Minibinder variants against bis(5'-nucleosyl)-tetraphosphatase [asymmetrical] from Phycisphaeraceae

Target sequence: MDRDHSCGVIPVFIEPGEPRRYLLVQHNAGHWGFPKGHPERGESSLETAIRELHEETGLTSDRIISDHPFSERYVFRKGSGRVVDKSVTYFIGFMDTLDVAYQDDELQDAQWGDLEATLGRMSFEEGRKLLMEVHAFLDRDASR

Starting binder: MPLTLIERLMARTVERKRQQVRANNPELAALADRAVELKDRGVAAHEAAGGPSPEARRYFKQAFDAAREIRRRQRQ

Predicted starting complex, target first:
Amino acid sequence: MDRDHSCGVIPVFIEPGEPRRYLLVQHNAGHWGFPKGHPERGESSLETAIRELHEETGLTSDRIISDHPFSERYVFRKGSGRVVDKSVTYFIGFMDTLDVAYQDDELQDAQWGDLEATLGRMSFEEGRKLLMEVHAFLDRDASR
Amino acid sequence: MPLTLIERLMARTVERKRQQVRANNPELAALADRAVELKDRGVAAHEAAGGPSPEARRYFKQAFDAAREIRRRQRQ
């Protein structure tokens, strides 16, 4: 069994009087999830998440909730038959803009959506469970 | 005041990208040199302000965006 670990940002956009919006990206394999990638040598999880957000979407943020990471973990089988134990550490990040400059050779698409639209677009149940935890966290700490 | 976490990450990304650029690609080499210059201006602006500032943020972001563009071209 191979272990694989990535880090990412859950991008959130908030306007007064509007539902929260979340950014999903469509990875080149076709599935929809949050932006993420592998650590480079010497990077912390937070540093990886910030760098990968920028590489994939062009976005940066000074308002990342660094003290409350979220995790997802799942097992999948590659076409080769190899089994992968995948884990991802995510941090919530509040964006100042909806403008995404994704690169066509890295991602197929990127889309903002409210909670319902985002849940419907996500490809995997594990990601939907993660988003529900994020939603509950944000509702509980709305004054943040 | 020392550089912030994000300023250090941006600077490190620029320096790593500069080191990866092949000597025989003058367009990428020029872009990498510009990214390093922008990063150095970001550091200078941070030092002049005694910490982070809008000017430092602008320079670091420009450097970070240049490093992103180098990565894009390397993948083509």

All structures and binding outcomes here are computed, and none has been measured.

Variant 1. Given Arg8Gln, the binder will likely bind the target better. Neither side chain at this helix 1 position holds a steady target contact, and the binder's Lys61 and Phe64 stop packing on target Thr60. The contacts do not explain the gain. This variant becomes the parent sequence.

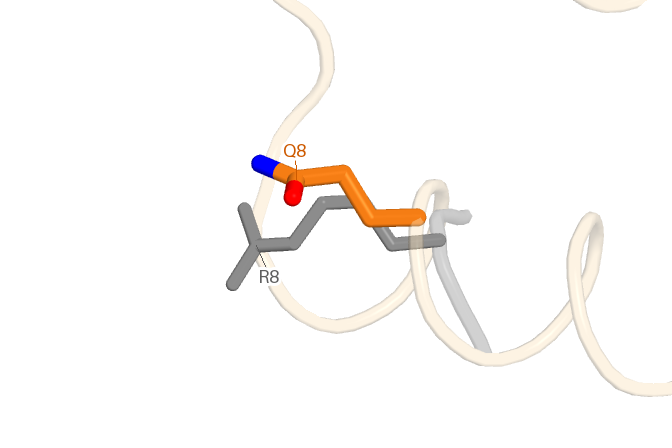
Arg8Gln, with the old binder overlaid on the new pose and no target residue in range; close-ups show old side chains in gray, new ones in orange and target residues in blue. Throughout, dashed lines are the polar contacts of just the one model drawn; the discussion ignores those that don't recur across predictions.

Variant 2. The predicted affinity of the Arg75Lys variant comes out about even with the parent sequence. In helix 3, arginine forms salt bridges with target Asp105 and Glu106, packs on Glu106 and hydrogen-bonds to Gln103. Lysine keeps only the salt bridges, so the other contacts appear to add little. Arg75 stays.

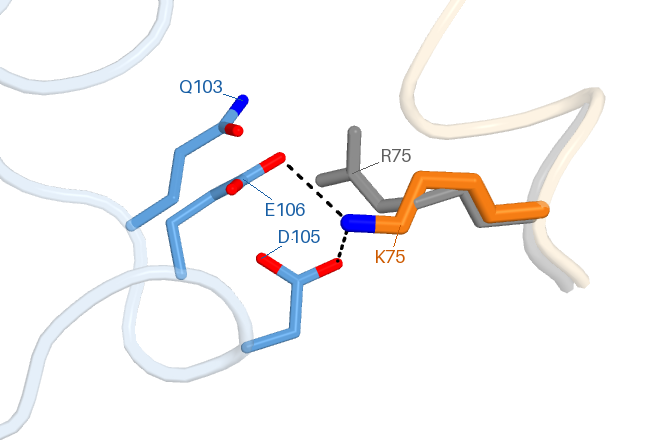
Arg75Lys beside target Gln103, Asp105 and Glu106.

Variant 3. The Ile6Val variant brings no clear gain or loss in modelled binding. Isoleucine, in helix 1, packs against target Ile50 and Ile64, while valine reaches only Ile50. Valine is one carbon shorter but also beta-branched, which may be enough to suit this hydrophobic patch. Ile6 stays.

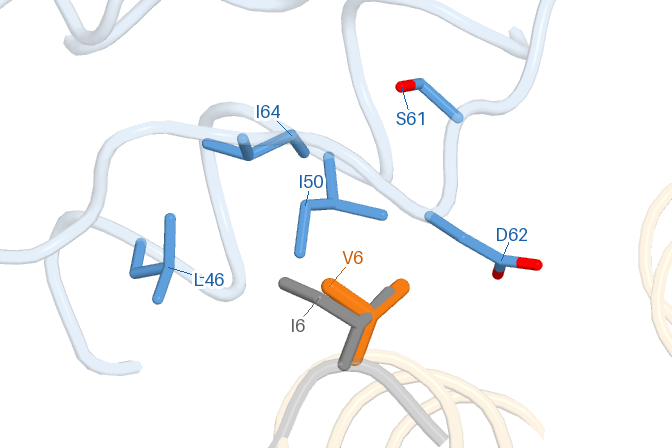
Ile6Val among target Leu46, Ile50, Ser61, Asp62 and Ile64.

Variant 4. Where Arg75Leu is made, predicted affinity is roughly preserved. Leucine gives up all of arginine's contacts with target Gln103, Asp105 and Glu106. Even the salt bridges therefore seem dispensable, perhaps because exposed ion pairs at the end of a helix gain little over contact with water. The parent sequence is unchanged.

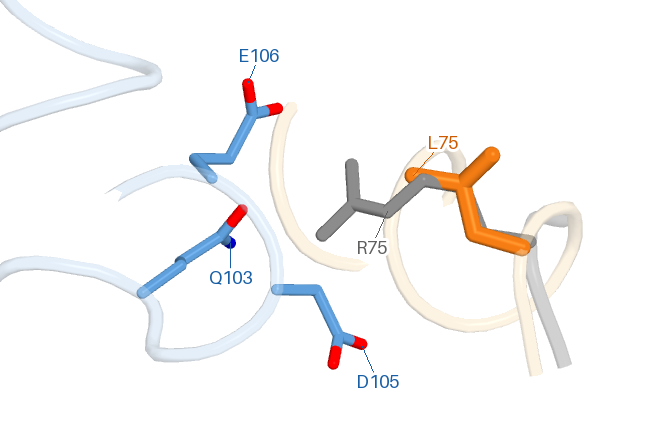
Arg75Leu beside target Gln103, Asp105 and Glu106.

Variant 5. With Arg16His, computed affinity is far lower than for the parent sequence. From helix 1, arginine hydrogen-bonds to the backbone of target Gly42, packs on Glu43 and forms a salt bridge with Glu47. Histidine, shorter and mostly uncharged, holds no steady contact. This acidic stretch probably needs both reach and positive charge, and renewed packing of binder Lys61 and Phe64 on target Thr60 does not compensate. Arg16 stays.

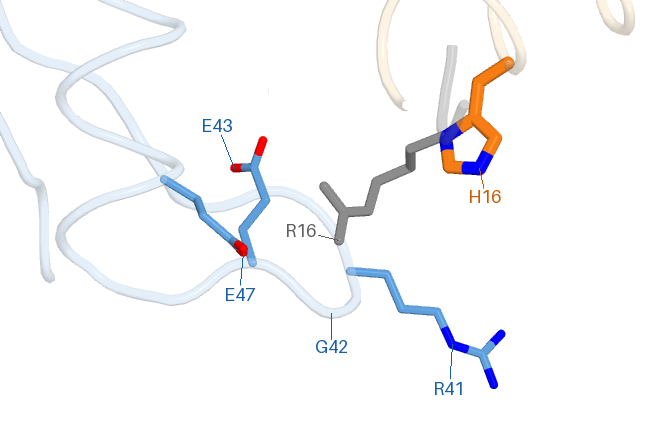
Arg16His near target Arg41, Gly42, Glu43 and Glu47.

Variant 6. If the binder is given Glu7Gln, it is expected to bind better. Glutamate at this helix 1 position has no steady target contact, while glutamine just grazes target Asp62. Removing a negative charge near that aspartate may ease repulsion, although binder Arg16 also loses its packing on target Glu43. Gln7 joins the parent sequence.

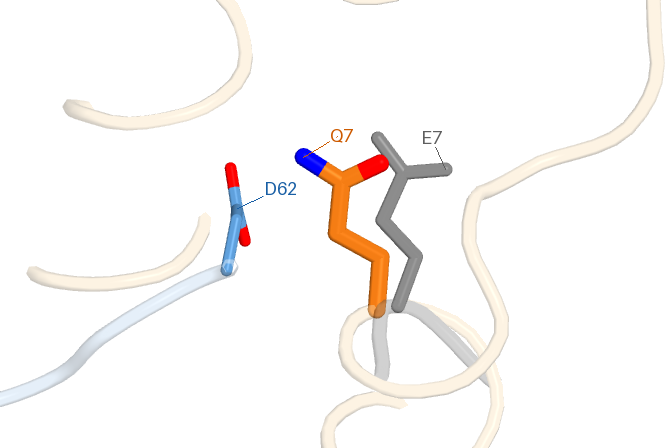
Glu7Gln near target Asp62.

Variant 7. The Ile6Leu variant comes out behind the parent sequence in predicted affinity. Isoleucine packs on target Ile50, Asp62 and Ile64, and leucine trades Ile64 for Ser61. Valine also lost Ile64 without penalty, so the likelier cause is shape: leucine branches farther from the backbone and may sit less comfortably here. Ile6 stays.

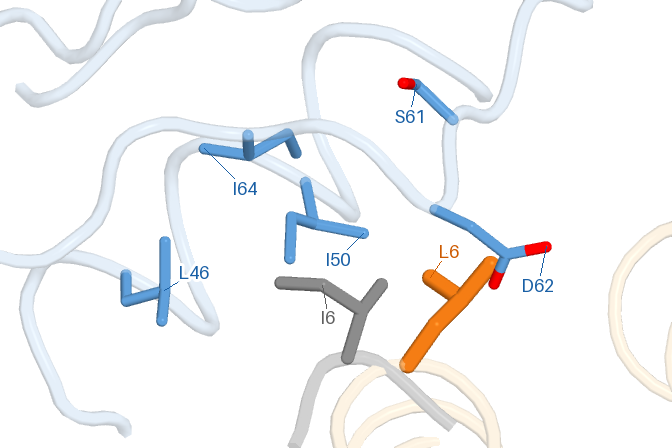
Ile6Leu among target Leu46, Ile50, Ser61, Asp62 and Ile64.

Variant 8. The Glu15Leu/Ala66Val variant is predicted to bind better and becomes the parent sequence. Neither position, in helices 1 and 3 respectively, contacts the target steadily before or after. Binder Thr13 leaves target Arg51, and binder Arg68 loses a hydrogen bond to the backbone of target His54. These losses do not explain a gain. The more hydrophobic side chains might steady the binder's fold, but neither swap can be credited alone.

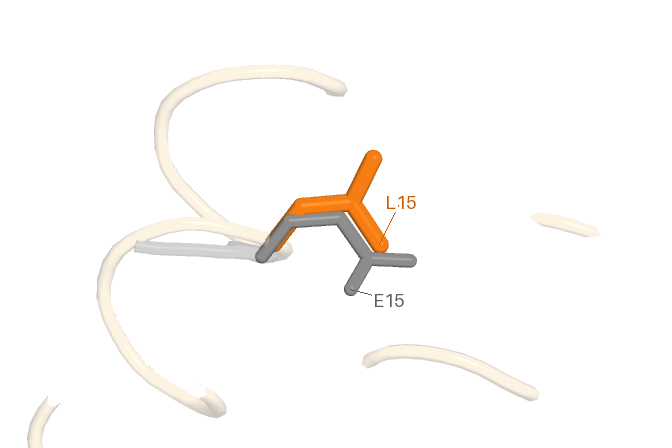
Glu15Leu, with no target residue close enough to draw.

Variant 9. Where Leu5Ile/Arg68Gln is made, modelled affinity drops sharply. Either residue at binder position 5 only brushes target Leu46 and Ser66. Arg68, in helix 3, packs on target His54, Glu55 and Gln103 and hydrogen-bonds to the backbone of Glu55 and Ala101, whereas glutamine keeps only the His54 packing. Binder Leu9, Arg16 and Arg71 also lose contacts. Dismantling the arginine's network is the likelier cause, though the pairing leaves that unproven. Both swaps are dropped.

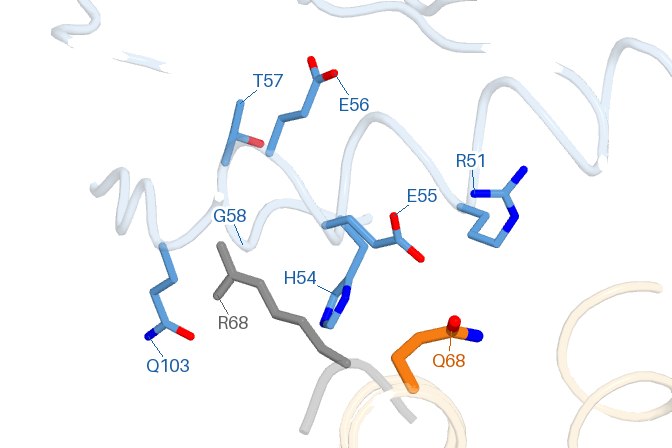
Arg68Gln near target Arg51, His54, Glu55, Glu56, Thr57, Gly58 and Gln103.

Variant 10. For Arg12Asn, predicted affinity is similar to that of the parent sequence. The salt bridge from helix 1 to target Glu47 fades to a glancing contact, while binder Arg68 regains its hydrogen bond to the backbone of target His54. The bridge may be redundant with binder Arg16 nearby. Arg12 stays.

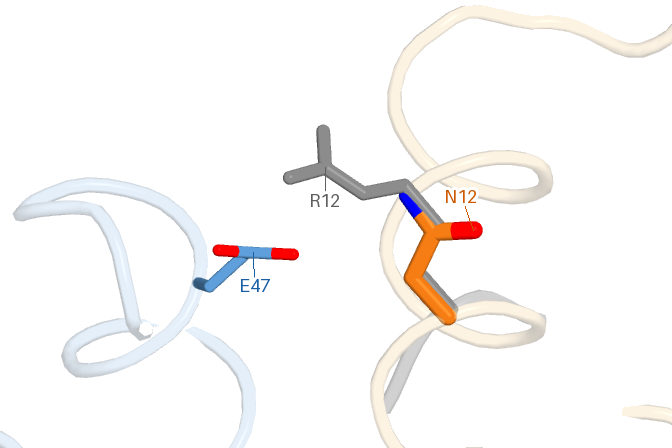
Arg12Asn near target Glu47.

Variant 11. Given Thr4Asp, the binder will likely bind far worse. Threonine, in the loop before helix 1, lightly touches target Asp62, and aspartate makes no steady contact. Repulsion between the two carboxylates is plausible and would agree with the Glu7Gln result. Binder Met10 also leaves target Thr60, and new packing on target Leu46 and Arg51 does not offset the loss. Thr4 stays.

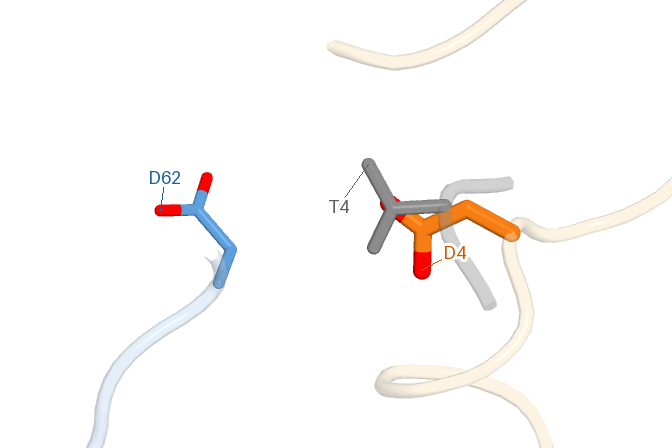
Thr4Asp near target Asp62.

Variant 12. The computed affinity of the Lys61Leu variant falls behind that of the parent sequence. Both side chains pack from helix 3 on target Thr60, so the direct contact does not explain it. Elsewhere, binder Ile6 and Leu9 lose their packing on target Ile50, while binder Arg12, Thr13 and Arg16 gain contacts. This suggests a small shift that loosens the hydrophobic patch. Lys61 stays.

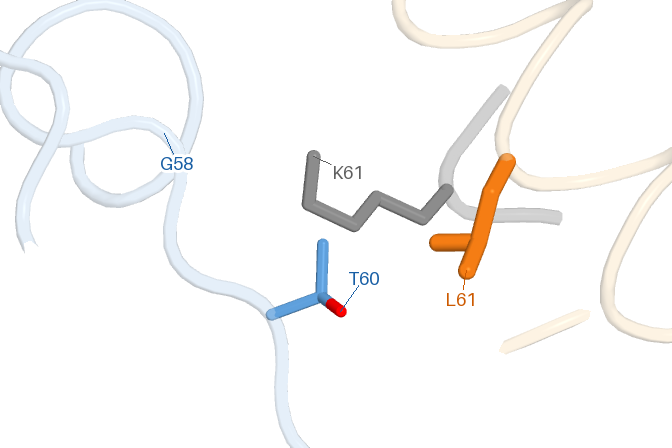
Lys61Leu beside target Gly58 and Thr60.

Variant 13. The Phe64Leu/Asp65Glu variant is expected to bind much worse and is dropped. In helix 3, phenylalanine spans target Ile50 and His54, while the smaller leucine reaches only His54. Glutamate keeps the aspartate's hydrogen bond to His54 and adds packing there. Binder Lys61 also leaves target Thr60. Losing the aromatic ring looks like the main cost, but the two swaps are not separated.

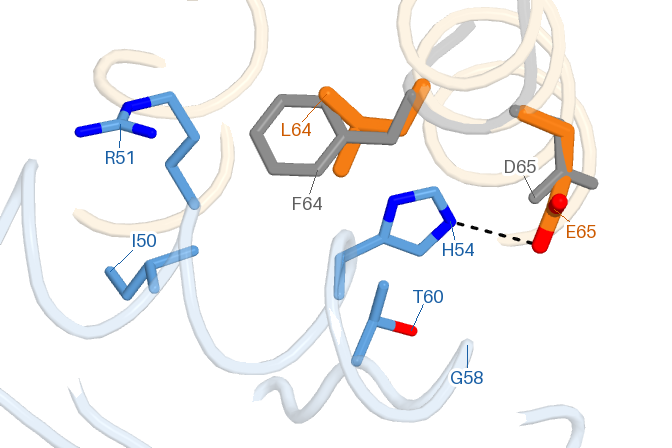
Phe64Leu/Asp65Glu near target Ile50, Arg51, His54, Gly58 and Thr60.

Variant 14. Where Ala30Pro/Ala67Leu is made, predicted affinity climbs. Neither position, in helices 2 and 3 respectively, has a steady target contact before or after. Binder Arg16 moves from target Gly42 and Glu47 to form salt bridges with Glu40 and Glu43, despite nearing the like-charged Arg51. The pair may adjust how the binder's helices sit, but the effect is indirect and cannot be assigned to either swap. Both enter the parent sequence.

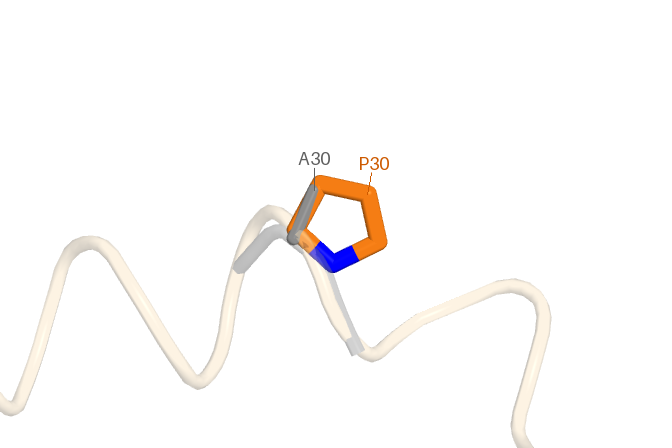
Ala30Pro, with no target residue close enough to draw.

Variant 15. With Ile6Phe, modelled affinity is far lower. Isoleucine now packs on target Leu46, Ile50, Asp62 and Ile64, and phenylalanine loses Leu46 despite its greater size. Binder Arg16 also reverts to its earlier partners. With valine tolerated and leucine disfavored, the site appears to prefer a compact, beta-branched side chain. Ile6 stays.

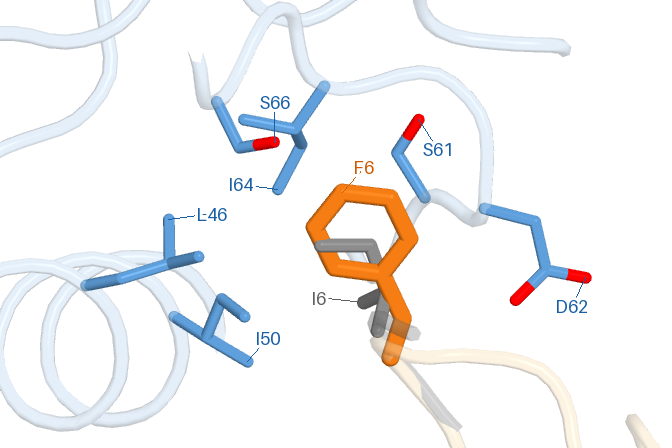
Ile6Phe among target Leu46, Ile50, Ser61, Asp62, Ile64 and Ser66.

Variant 16. If the binder is given Leu9Glu/Arg71Leu, it is predicted to bind far worse, and in a different pose. In the parent sequence, Leu9 packs on target Leu46, Glu47 and Ile50, while Arg71 forms salt bridges with target Glu55 and Glu106. In the new pose, Glu9 meets target Ile14, Phe94 and Arg63, and Leu71 meets target Pro16. Putting a charge against the hydrophobic patch or removing the bridges could each unseat the binder. Neither swap is kept.

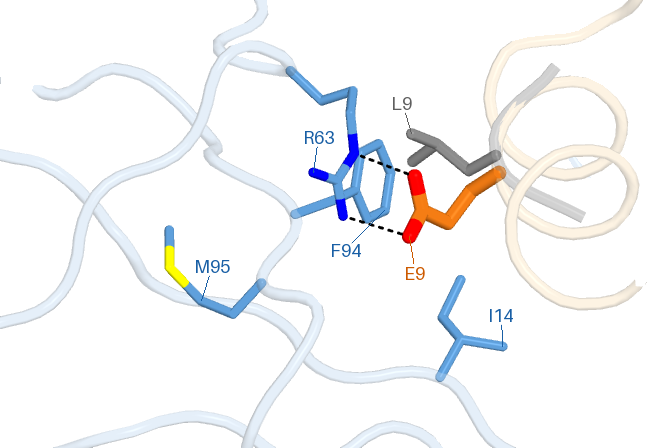
Leu9Glu, with the old binder overlaid on the new pose, near target Ile14, Arg63, Phe94 and Met95.

Variant 17. The predicted affinity of the Met10Val/Arg12Asn variant comes out far behind the parent sequence. Methionine reaches from helix 1 to pack on target Thr60, whereas valine only skims Ile50. Either residue at binder position 12 just grazes target Glu47. Binder Ile6 loses target Leu46, and binder Arg16 again returns to its earlier partners. Arg12Asn alone was neutral in an earlier parent sequence, which points to the loss of methionine's reach. Both swaps are dropped.

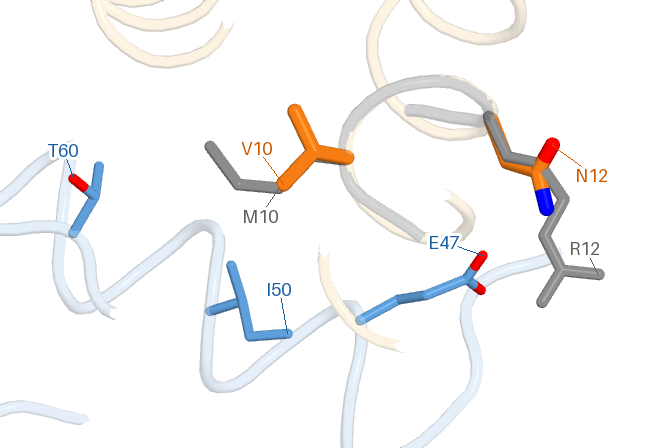
Met10Val/Arg12Asn near target Glu47, Ile50 and Thr60.

The best design is variant 14, carrying Glu7Gln/Arg8Gln/Glu15Leu/Ala30Pro/Ala66Val/Ala67Leu. It has a confidently modelled interface and is predicted to bind far better than the starting binder.

Final binder: MPLTLIQQLMARTVLRKRQQVRANNPELAPLADRAVELKDRGVAAHEAAGGPSPEARRYFKQAFDVLREIRRRQRQ

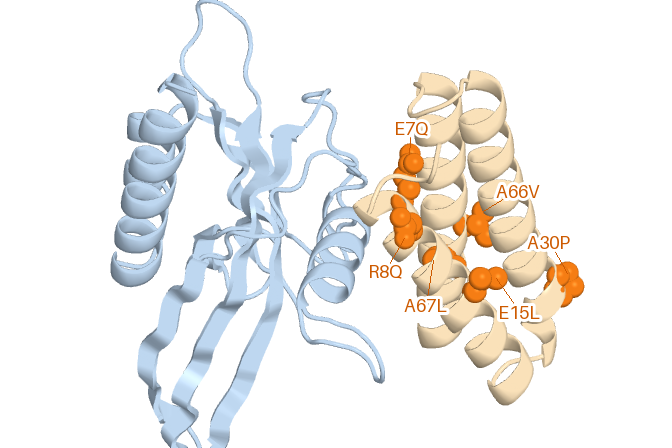
The final complex, with the target in pale blue, the binder in pale orange and side chains that differ from the start as orange spheres.

The predictions favor a binder that covers the target's Leu46, Ile50 and Ile64 with well-fitted hydrophobic side chains: a beta-branched residue at binder position 6, leucine at 9 and phenylalanine at 64, which also reaches target His54. Binder Met10 and Lys61 are favored against target Thr60. Around this center, they favor long, positive side chains, with binder Arg16 facing the acidic stretch from target Glu40 to Glu47, Arg68 reaching the backbone of target Glu55 and Ala101, and Arg71 pairing with target Glu55 and Glu106. The evidence for binder positions 9, 10, 64, 68 and 71 comes only from paired swaps. The salt bridges from positions 12 and 75 appear optional.

The predictions disfavor negative charge near target Asp62, leucine or an aromatic ring at binder position 6, and shortening the side chains that anchor the interface. Every retained swap lies at a position with little or no target contact, so they favor preserving those anchors while varying the residues around and behind them.